# A minibinder against a Clostridiaceae AAA family ATPase

The target is an AAA family ATPase from Clostridiaceae, possibly a single domain of it. Its site combines helices and loops, with arginines and lysines set among hydrophobic side chains.

Target sequence: MKKLIFINGPNGVGKSTLCKTLNMKIENSAWLESEWCRMTNPFAFNDEIIKMVEKNISFMLRSYLESSTLEYVIFNHGFHGPRKQIFENVIKNIRDIDYQLIPISITCSYDENKFRMLKDGRDEERIGRALAVRNIYEGLGNPKIDTTDMSVEETACKVLEILKRYQITTE

Starting binder, 63 residues: SYFDIDELYSLLIAFLKERGLSTEIENQPKEAVKEFLETLPKENRDAFLKMLEEIVKDDFADN

Co-folded model of the target and the binder:
Amino acid sequence: MKKLIFINGPNGVGKSTLCKTLNMKIENSAWLESEWCRMTNPFAFNDEIIKMVEKNISFMLRSYLESSTLEYVIFNHGFHGPRKQIFENVIKNIRDIDYQLIPISITCSYDENKFRMLKDGRDEERIGRALAVRNIYEGLGNPKIDTTDMSVEETACKVLEILKRYQITTE
Amino acid sequence: SYFDIDELYSLLIAFLKERGLSTEIENQPKEAVKEFLETLPKENRDAFLKMLEEIVKDDFADN
Repeated sequence: MKKLIFINGPNGVGKSTLCKTLNMKIENSAWLESEWCRMTNPFAFNDEIIKMVEKNISFMLRSYLESSTLEYVIFNHGFHGPRKQIFENVIKNIRDIDYQLIPISITCSYDENKFRMLKDGRDEERIGRALAVRNIYEGLGNPKIDTTDMSVEETACKVLEILKRYQITTE
Repeated sequence: SYFDIDELYSLLIAFLKERGLSTEIENQPKEAVKEFLETLPKENRDAFLKMLEEIVKDDFADN
């Protein structure tokens, strides 16, 4: 049974870097970064764009999940506000495919999150808003990986451990 | 609104703490969040609503 690995978490915690590393480590895998489905100029956020993003993500995930050669699909996407709505609709659109959804949240300490975003050159107001979003993810019930003192390689190994757990459960 | 009650509650608490405002809402049900927003001074309520709007934009304008 194919696995859809859903990587979520607060802004600025390194979701894309982790997913890139996982894609390189996992044989027969594909990766969809949700940002690729919304690269418009000018940037706009409205109901029309949300519907377009849902359509783009649904198409790409379906294409990957229907491939005869792929066993793992890695998808990084936020899970707050409009991103939660998009995710729920995407899952509805692809529920006819036989796969196992594996949601994993990545996080880090407040100070480490702030430090990483400052290092990325984000302005203080944007960093403050991203730090507020952390409270939403603290309440999620899916597996969480604290990356505060971990390399991306160590984080990927933790994801692989979680994947083994899901394999045991489904057997 | 693009945020459900649980999300509004979490974001409001973060907003109040950051600004050094009372977090009495923590002692109330999450369902009271919209009613609590009406009790805030207009300046604080407007700032919170603007923060919500900007959080949406941050995720789509990331460069």

All structures and binding changes here are computed, with nothing measured in the lab. Each candidate mutates the parent sequence, meaning the best design so far, and is compared with it. Mutations always refer to the binder.

Initially, binder helix 1 lies against target A132, V133 and I136, and helix 3 against target R129 and F45. The binder's N-terminal loop meets target D47, P82 and K84, while its acidic tail reaches target R83, R122 and R126.

## The helices and the tail

E18Q with A61Y is predicted to benefit binding. Binder Q18 hydrogen-bonds to the backbone of target G128, and Y61 rests on target M39, where both old residues made only glancing contacts. Binder N63 also gains backbone hydrogen bonds to target G12 and G14. Either mutation may be responsible, and both enter the parent sequence.

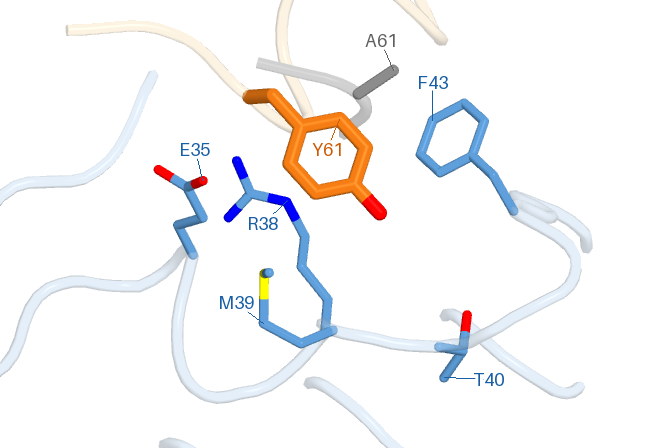
A61Y near target R38, M39 and F43, with the old side chain gray, the new one orange and target residues blue. In every panel, a dashed line is a polar contact in that particular model; the text follows the consensus of the predictions, so the two can differ.

For M51K with F60Y, predicted affinity falls sharply, and the binder cannot be placed reliably. In the parent, M51 lies against target R129 and A132, and F60 against target F43. Lysine beside arginine may be repelled, though the added hydroxyl could also matter.

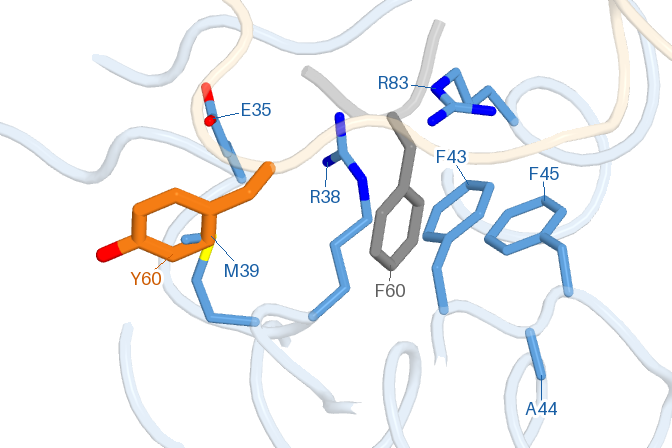
F60Y overlaid on the parent's pose near target F43 and F45.

Introduced together, E7T and A14M greatly impair modelled binding, leaving the pose uncertain. Binder E7 had hydrogen-bonded to the backbone of target G81 and paired with target K84. Threonine probably cannot reach as far, and methionine may crowd target A132.

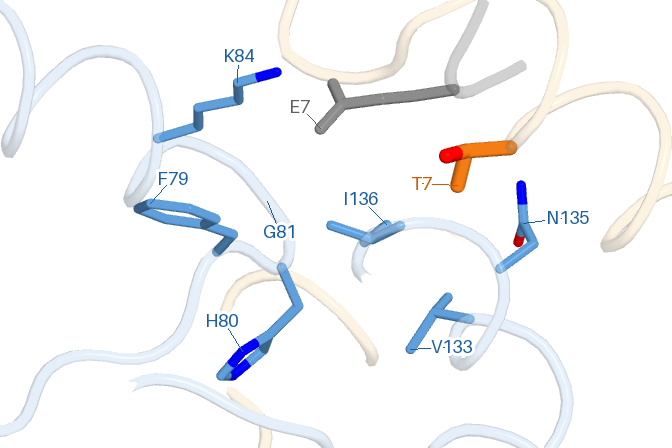
E7T near target H80, G81 and K84.

E7L with D59N is expected to be strongly detrimental, again without a dependable pose. Leucine cannot make the polar contacts of binder E7, and D59N removes a negative charge beside target R83.

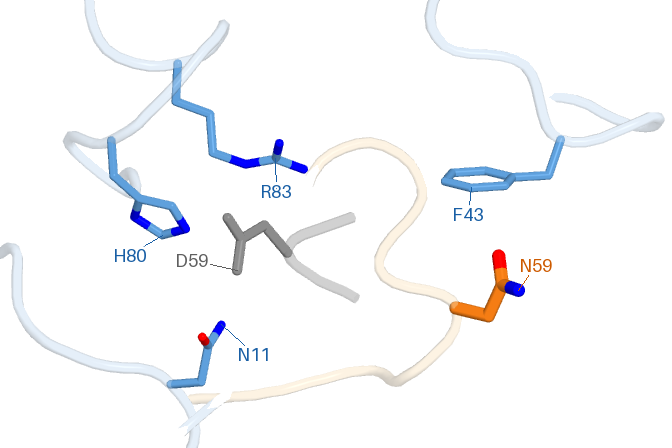
D59N overlaid on the parent's pose near target H80 and R83.

For A14G with I55V, computed affinity falls. Valine keeps the contacts with target R129 and V133, but glycine gives up the methyl group that met target A132 and may loosen the helix. Binder N63 also loses its bonds to target G12 and G14.

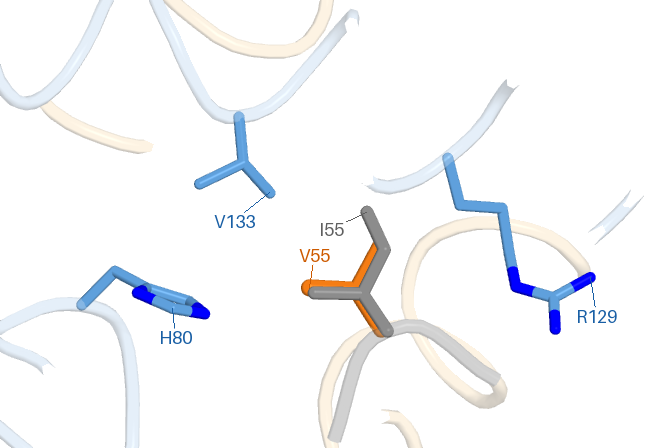
I55V beside target H80, R129 and V133.

In this binder, S10I with D62P has little effect on predicted binding. Isoleucine keeps serine's contact with target N135 and I136, without its hydrogen bond. Proline exchanges salt bridges to target K15 and R122 for contact with target E35. A gain may offset a loss, and the parent sequence stays.

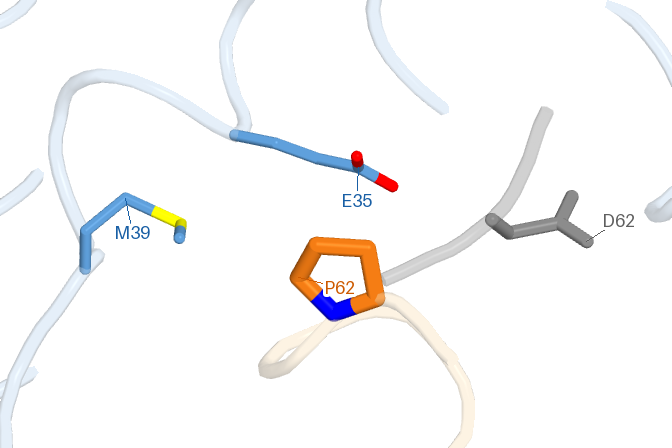
D62P near target E35 and M39.

The combination A47G, M51F, K57R and Y61G is predicted to be beneficial. Binder F51 covers target R129 and A132 as methionine did, and its flat ring may suit the arginine better. Binder G61 trades tyrosine's contact with target M39 for a backbone hydrogen bond to target R122, while positions 47 and 57 make little or no contact. None is tested alone, and all four are carried forward.

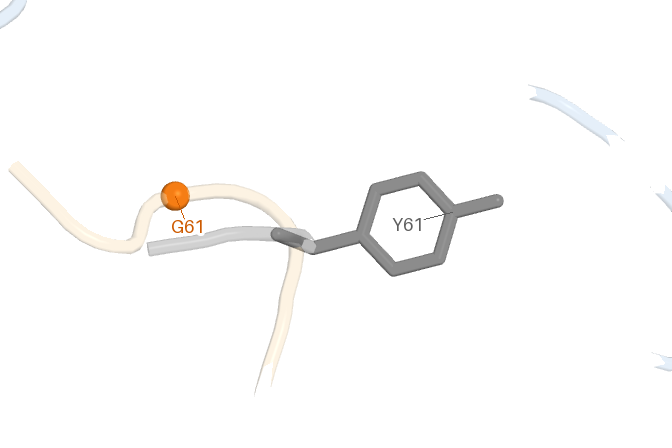
Y61G, with no target residue close enough to draw.

For D59W with G61V, modelled affinity drops. Tryptophan spreads across target R38, F45, R83 and I86, and valine meets target R126. These contacts apparently fail to make up for losses that include the salt bridge from binder D59 to target R38.

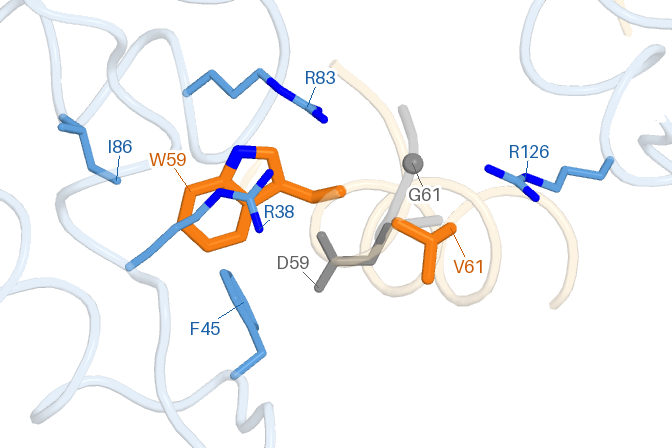
D59W and G61V among target R38, F45, R83 and R126.

## The two ends of the chain and the adjoining helices

Introducing Y2Q and Q18V severely impairs predicted binding, and no reliable pose emerges. Binder Y2 had hydrogen-bonded to target D47 while lying against target I50 and P82. Glutamine lacks that ring, and valine cannot replace the side-chain bond from binder Q18 to target G128.

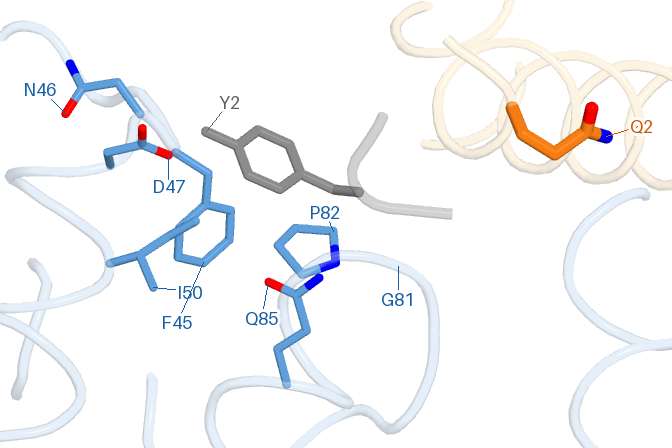
Y2Q overlaid on the parent's pose near target D47, I50 and P82.

D59V with D62E is computed to be highly detrimental. Valine forfeits the salt bridge to target R38. Glutamate pairs with target R126, abandoning aspartate's contacts with target N11, G12 and R122, which suggests that length matters here as well as charge.

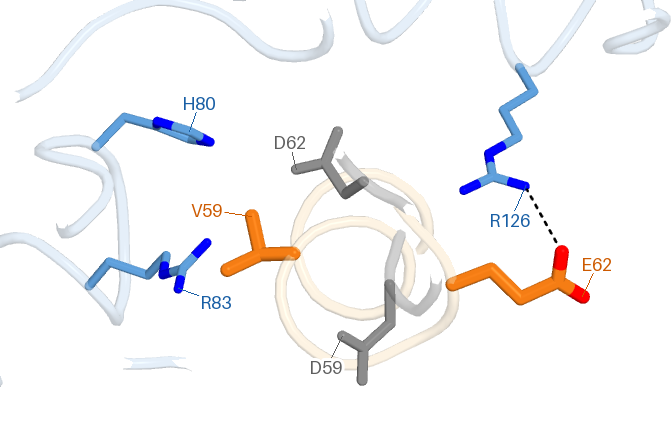
D59V and D62E near target H80, R83 and R126.

For the variant with A14I, F51G, F60N and D62S, predicted affinity falls steeply. The binder loses the rings that met target R129 and M39, along with its salt bridge to target R122. Isoleucine adds contact with target G128, but the whole pose shifts, obscuring individual effects.

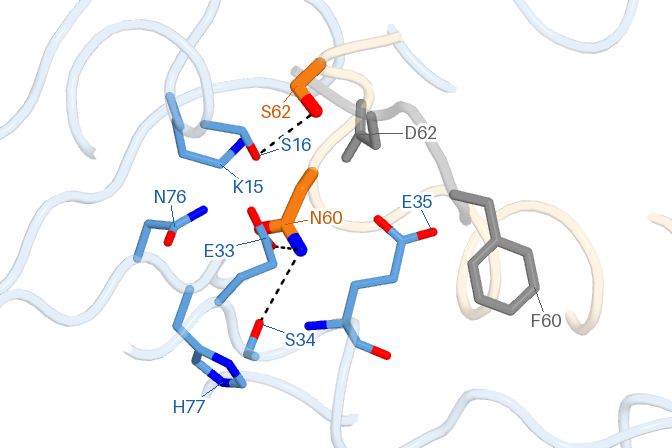
F60N and D62S near target K15, S16 and E35.

Together, Y2F and Q18R impair modelled binding. Phenylalanine retains contact with target I50 and P82 but loses the hydrogen bond to target D47, so the hydroxyl may be useful. Arginine could also contribute, since it moves a hydrogen bond from the backbone of target G128 to that of target E124.

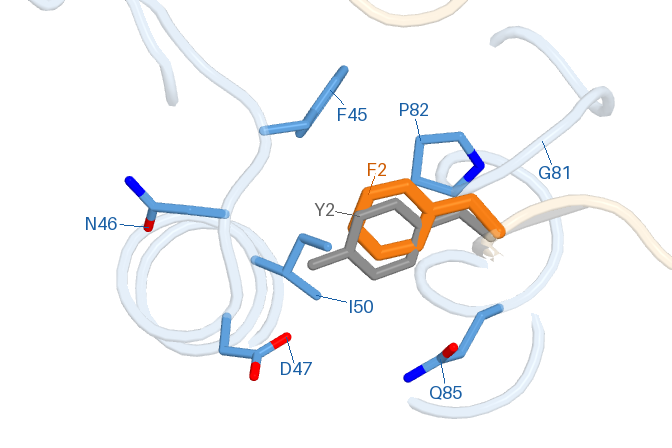
Y2F beside target D47, I50 and P82.

E7H with R57Y is expected to be detrimental. Tyrosine meets target F43, A44 and F45, where arginine only grazed F43. Histidine stays against target I136 but loses the bond to the backbone of target G81, a plausible cost.

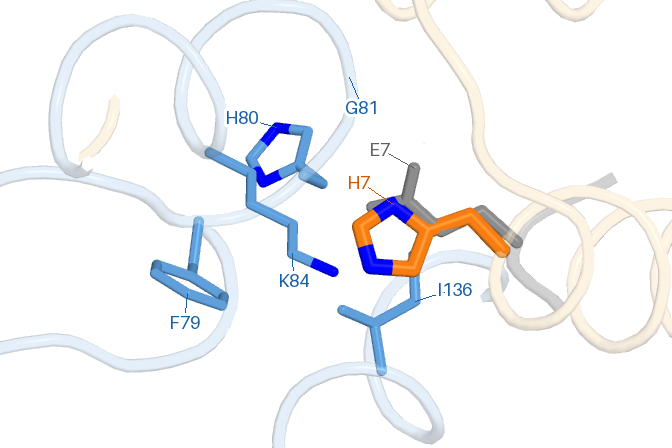
E7H near target G81, K84 and I136.

With Y2A, S10D, A14D and R57Y, computed affinity declines. Binder Y57 again engages target F43 through F45, but A2 reaches only target P82, giving up D47 and I50. The aspartates meet target N135 and A132 without forming salt bridges, and may also destabilize helix 1.

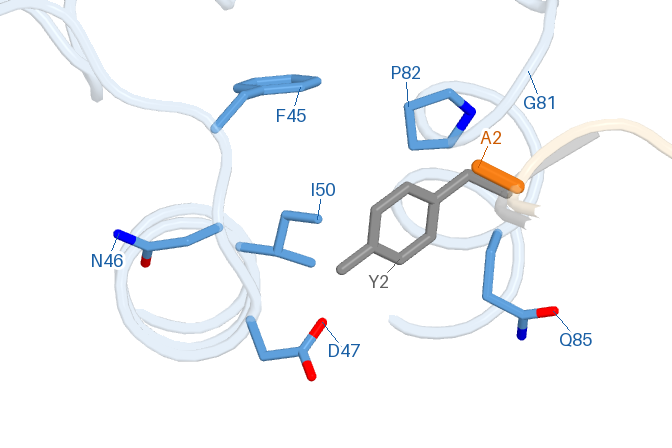
Y2A near target D47, I50 and P82.

## The helical face and its flanking loops

When introduced together, S10I and E54G improve predicted binding. Isoleucine settles against target N135 and I136, which serine only skims in this parent, while glycine gives up most of glutamate's contact with target R129. Better hydrophobic contact is a reasonable inference, although S10I brought no net gain alongside D62P and is never tested alone. Both mutations join the parent sequence.

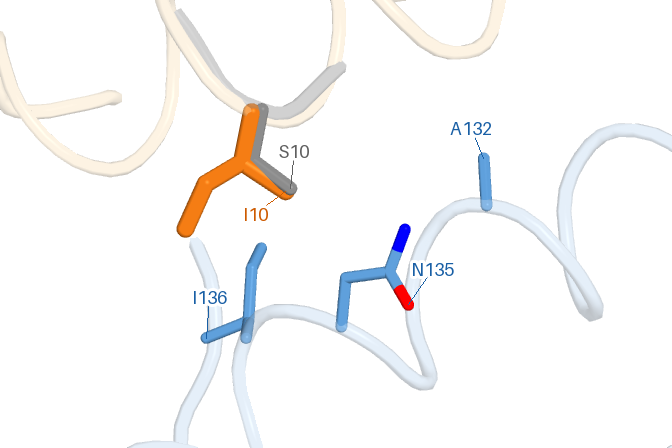
S10I beside target A132, N135 and I136.

F51V with N63Y is predicted to harm binding. Valine still meets target R129 but, unlike phenylalanine, misses target A132. Binder Y63 makes only marginal contacts in place of the backbone hydrogen bond to target G14.

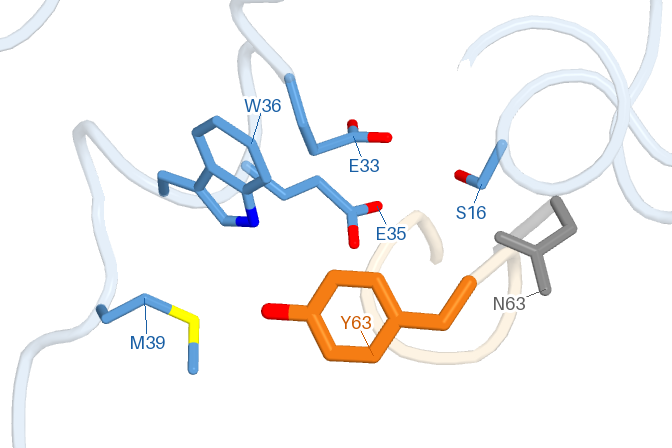
N63Y near target S16, E33 and E35.

For L8I, I10S, G54E and G61A together, modelled affinity falls. Serine largely withdraws from target N135 and I136, consistent with a role for isoleucine, while glutamate regains contact with target R129. Binder position 61 also loses a backbone hydrogen bond to target E35. Position 8 has no stable target contact to explain any effect.

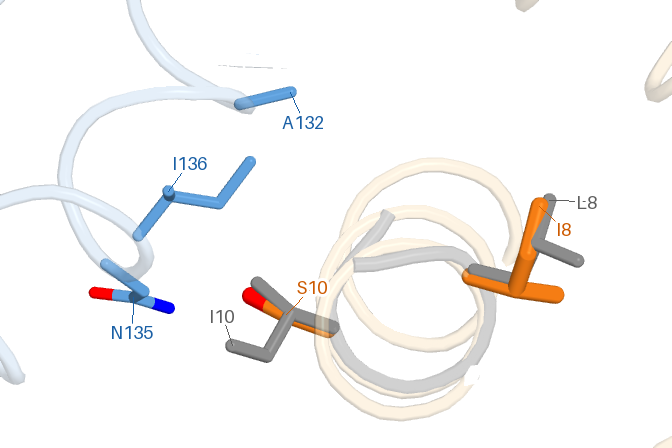
I10S and L8I, shown with target A132, N135 and I136.

Introducing Y2K and D4S greatly weakens predicted binding and leaves the pose unresolved. The binder's N-terminal loop loses both its ring against target I50 and P82 and the carboxylate that paired with target K84.

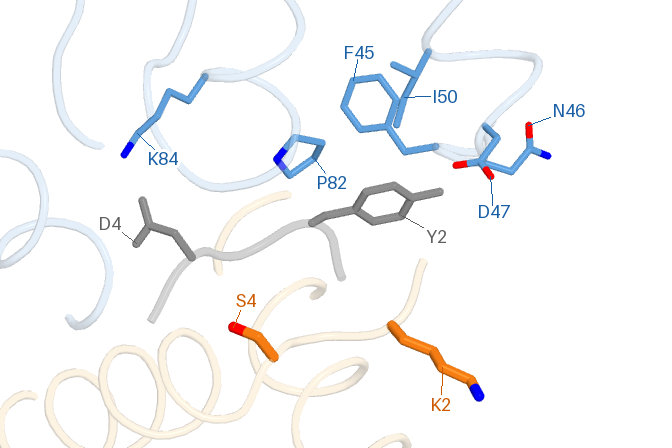
Y2K and D4S overlaid on the parent's pose near target D47, P82 and K84.

E7V with G54S is expected to be very detrimental, with no trustworthy placement of the binder. Valine cannot reproduce glutamate's hydrogen bond to target G81. Binder G54 had little contact to lose, so position 7 seems the likelier cause.

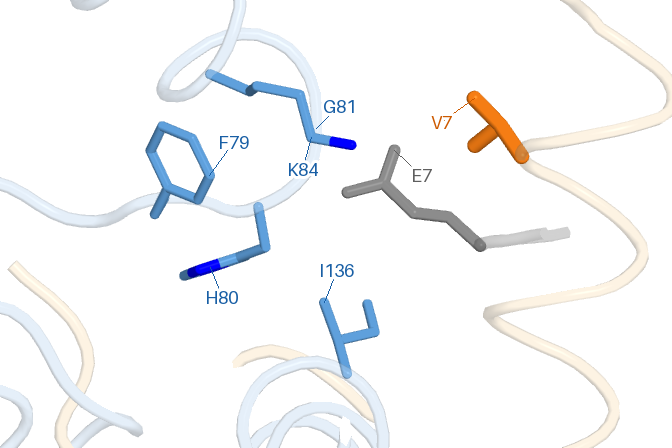
E7V overlaid on the parent's pose near target H80, G81 and I136.

## The whole interface

The best design carries S10I, E18Q, A47G, M51F, E54G, K57R and A61G relative to the start. Its predicted binding is far better, and its interface is modelled with confidence.

Final sequence: SYFDIDELYILLIAFLKQRGLSTEIENQPKEAVKEFLETLPKENRDGFLKFLEGIVRDDFGDN

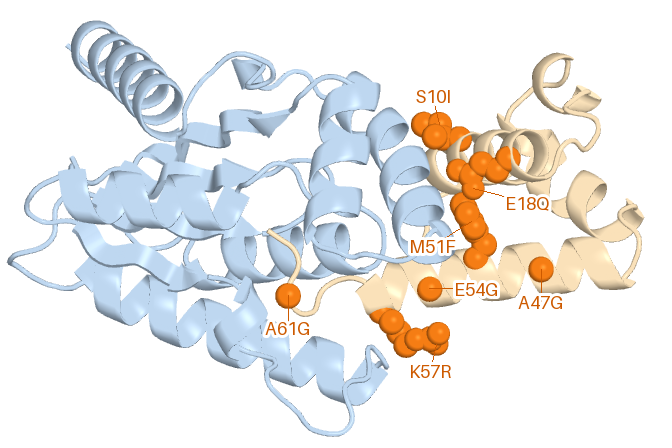
The final complex, with the target pale blue, the binder pale orange and side chains that differ from the start as orange spheres.

Because mutations always come in groups, preferences at single positions remain inferences. Near the binder's N-terminus, the predictions favor tyrosine at 2 for target D47, I50 and P82, aspartate at 4 for target K84, and glutamate at 7 for the backbone of target G81. Against the target helix from G128 to I136, they favor a hydrophobic binder face of I10, L11, a small A14, F51 and I55, edged by a hydrogen-bonding Q18. In the tail, they favor aspartates at 59 and 62 for the target's arginines, phenylalanine at 60, glycine at 61 and asparagine at 63.

The predictions argue against replacing binder Y2 or E7, putting a small or positively charged residue at 51, or trading the charge at 59 for hydrophobic bulk.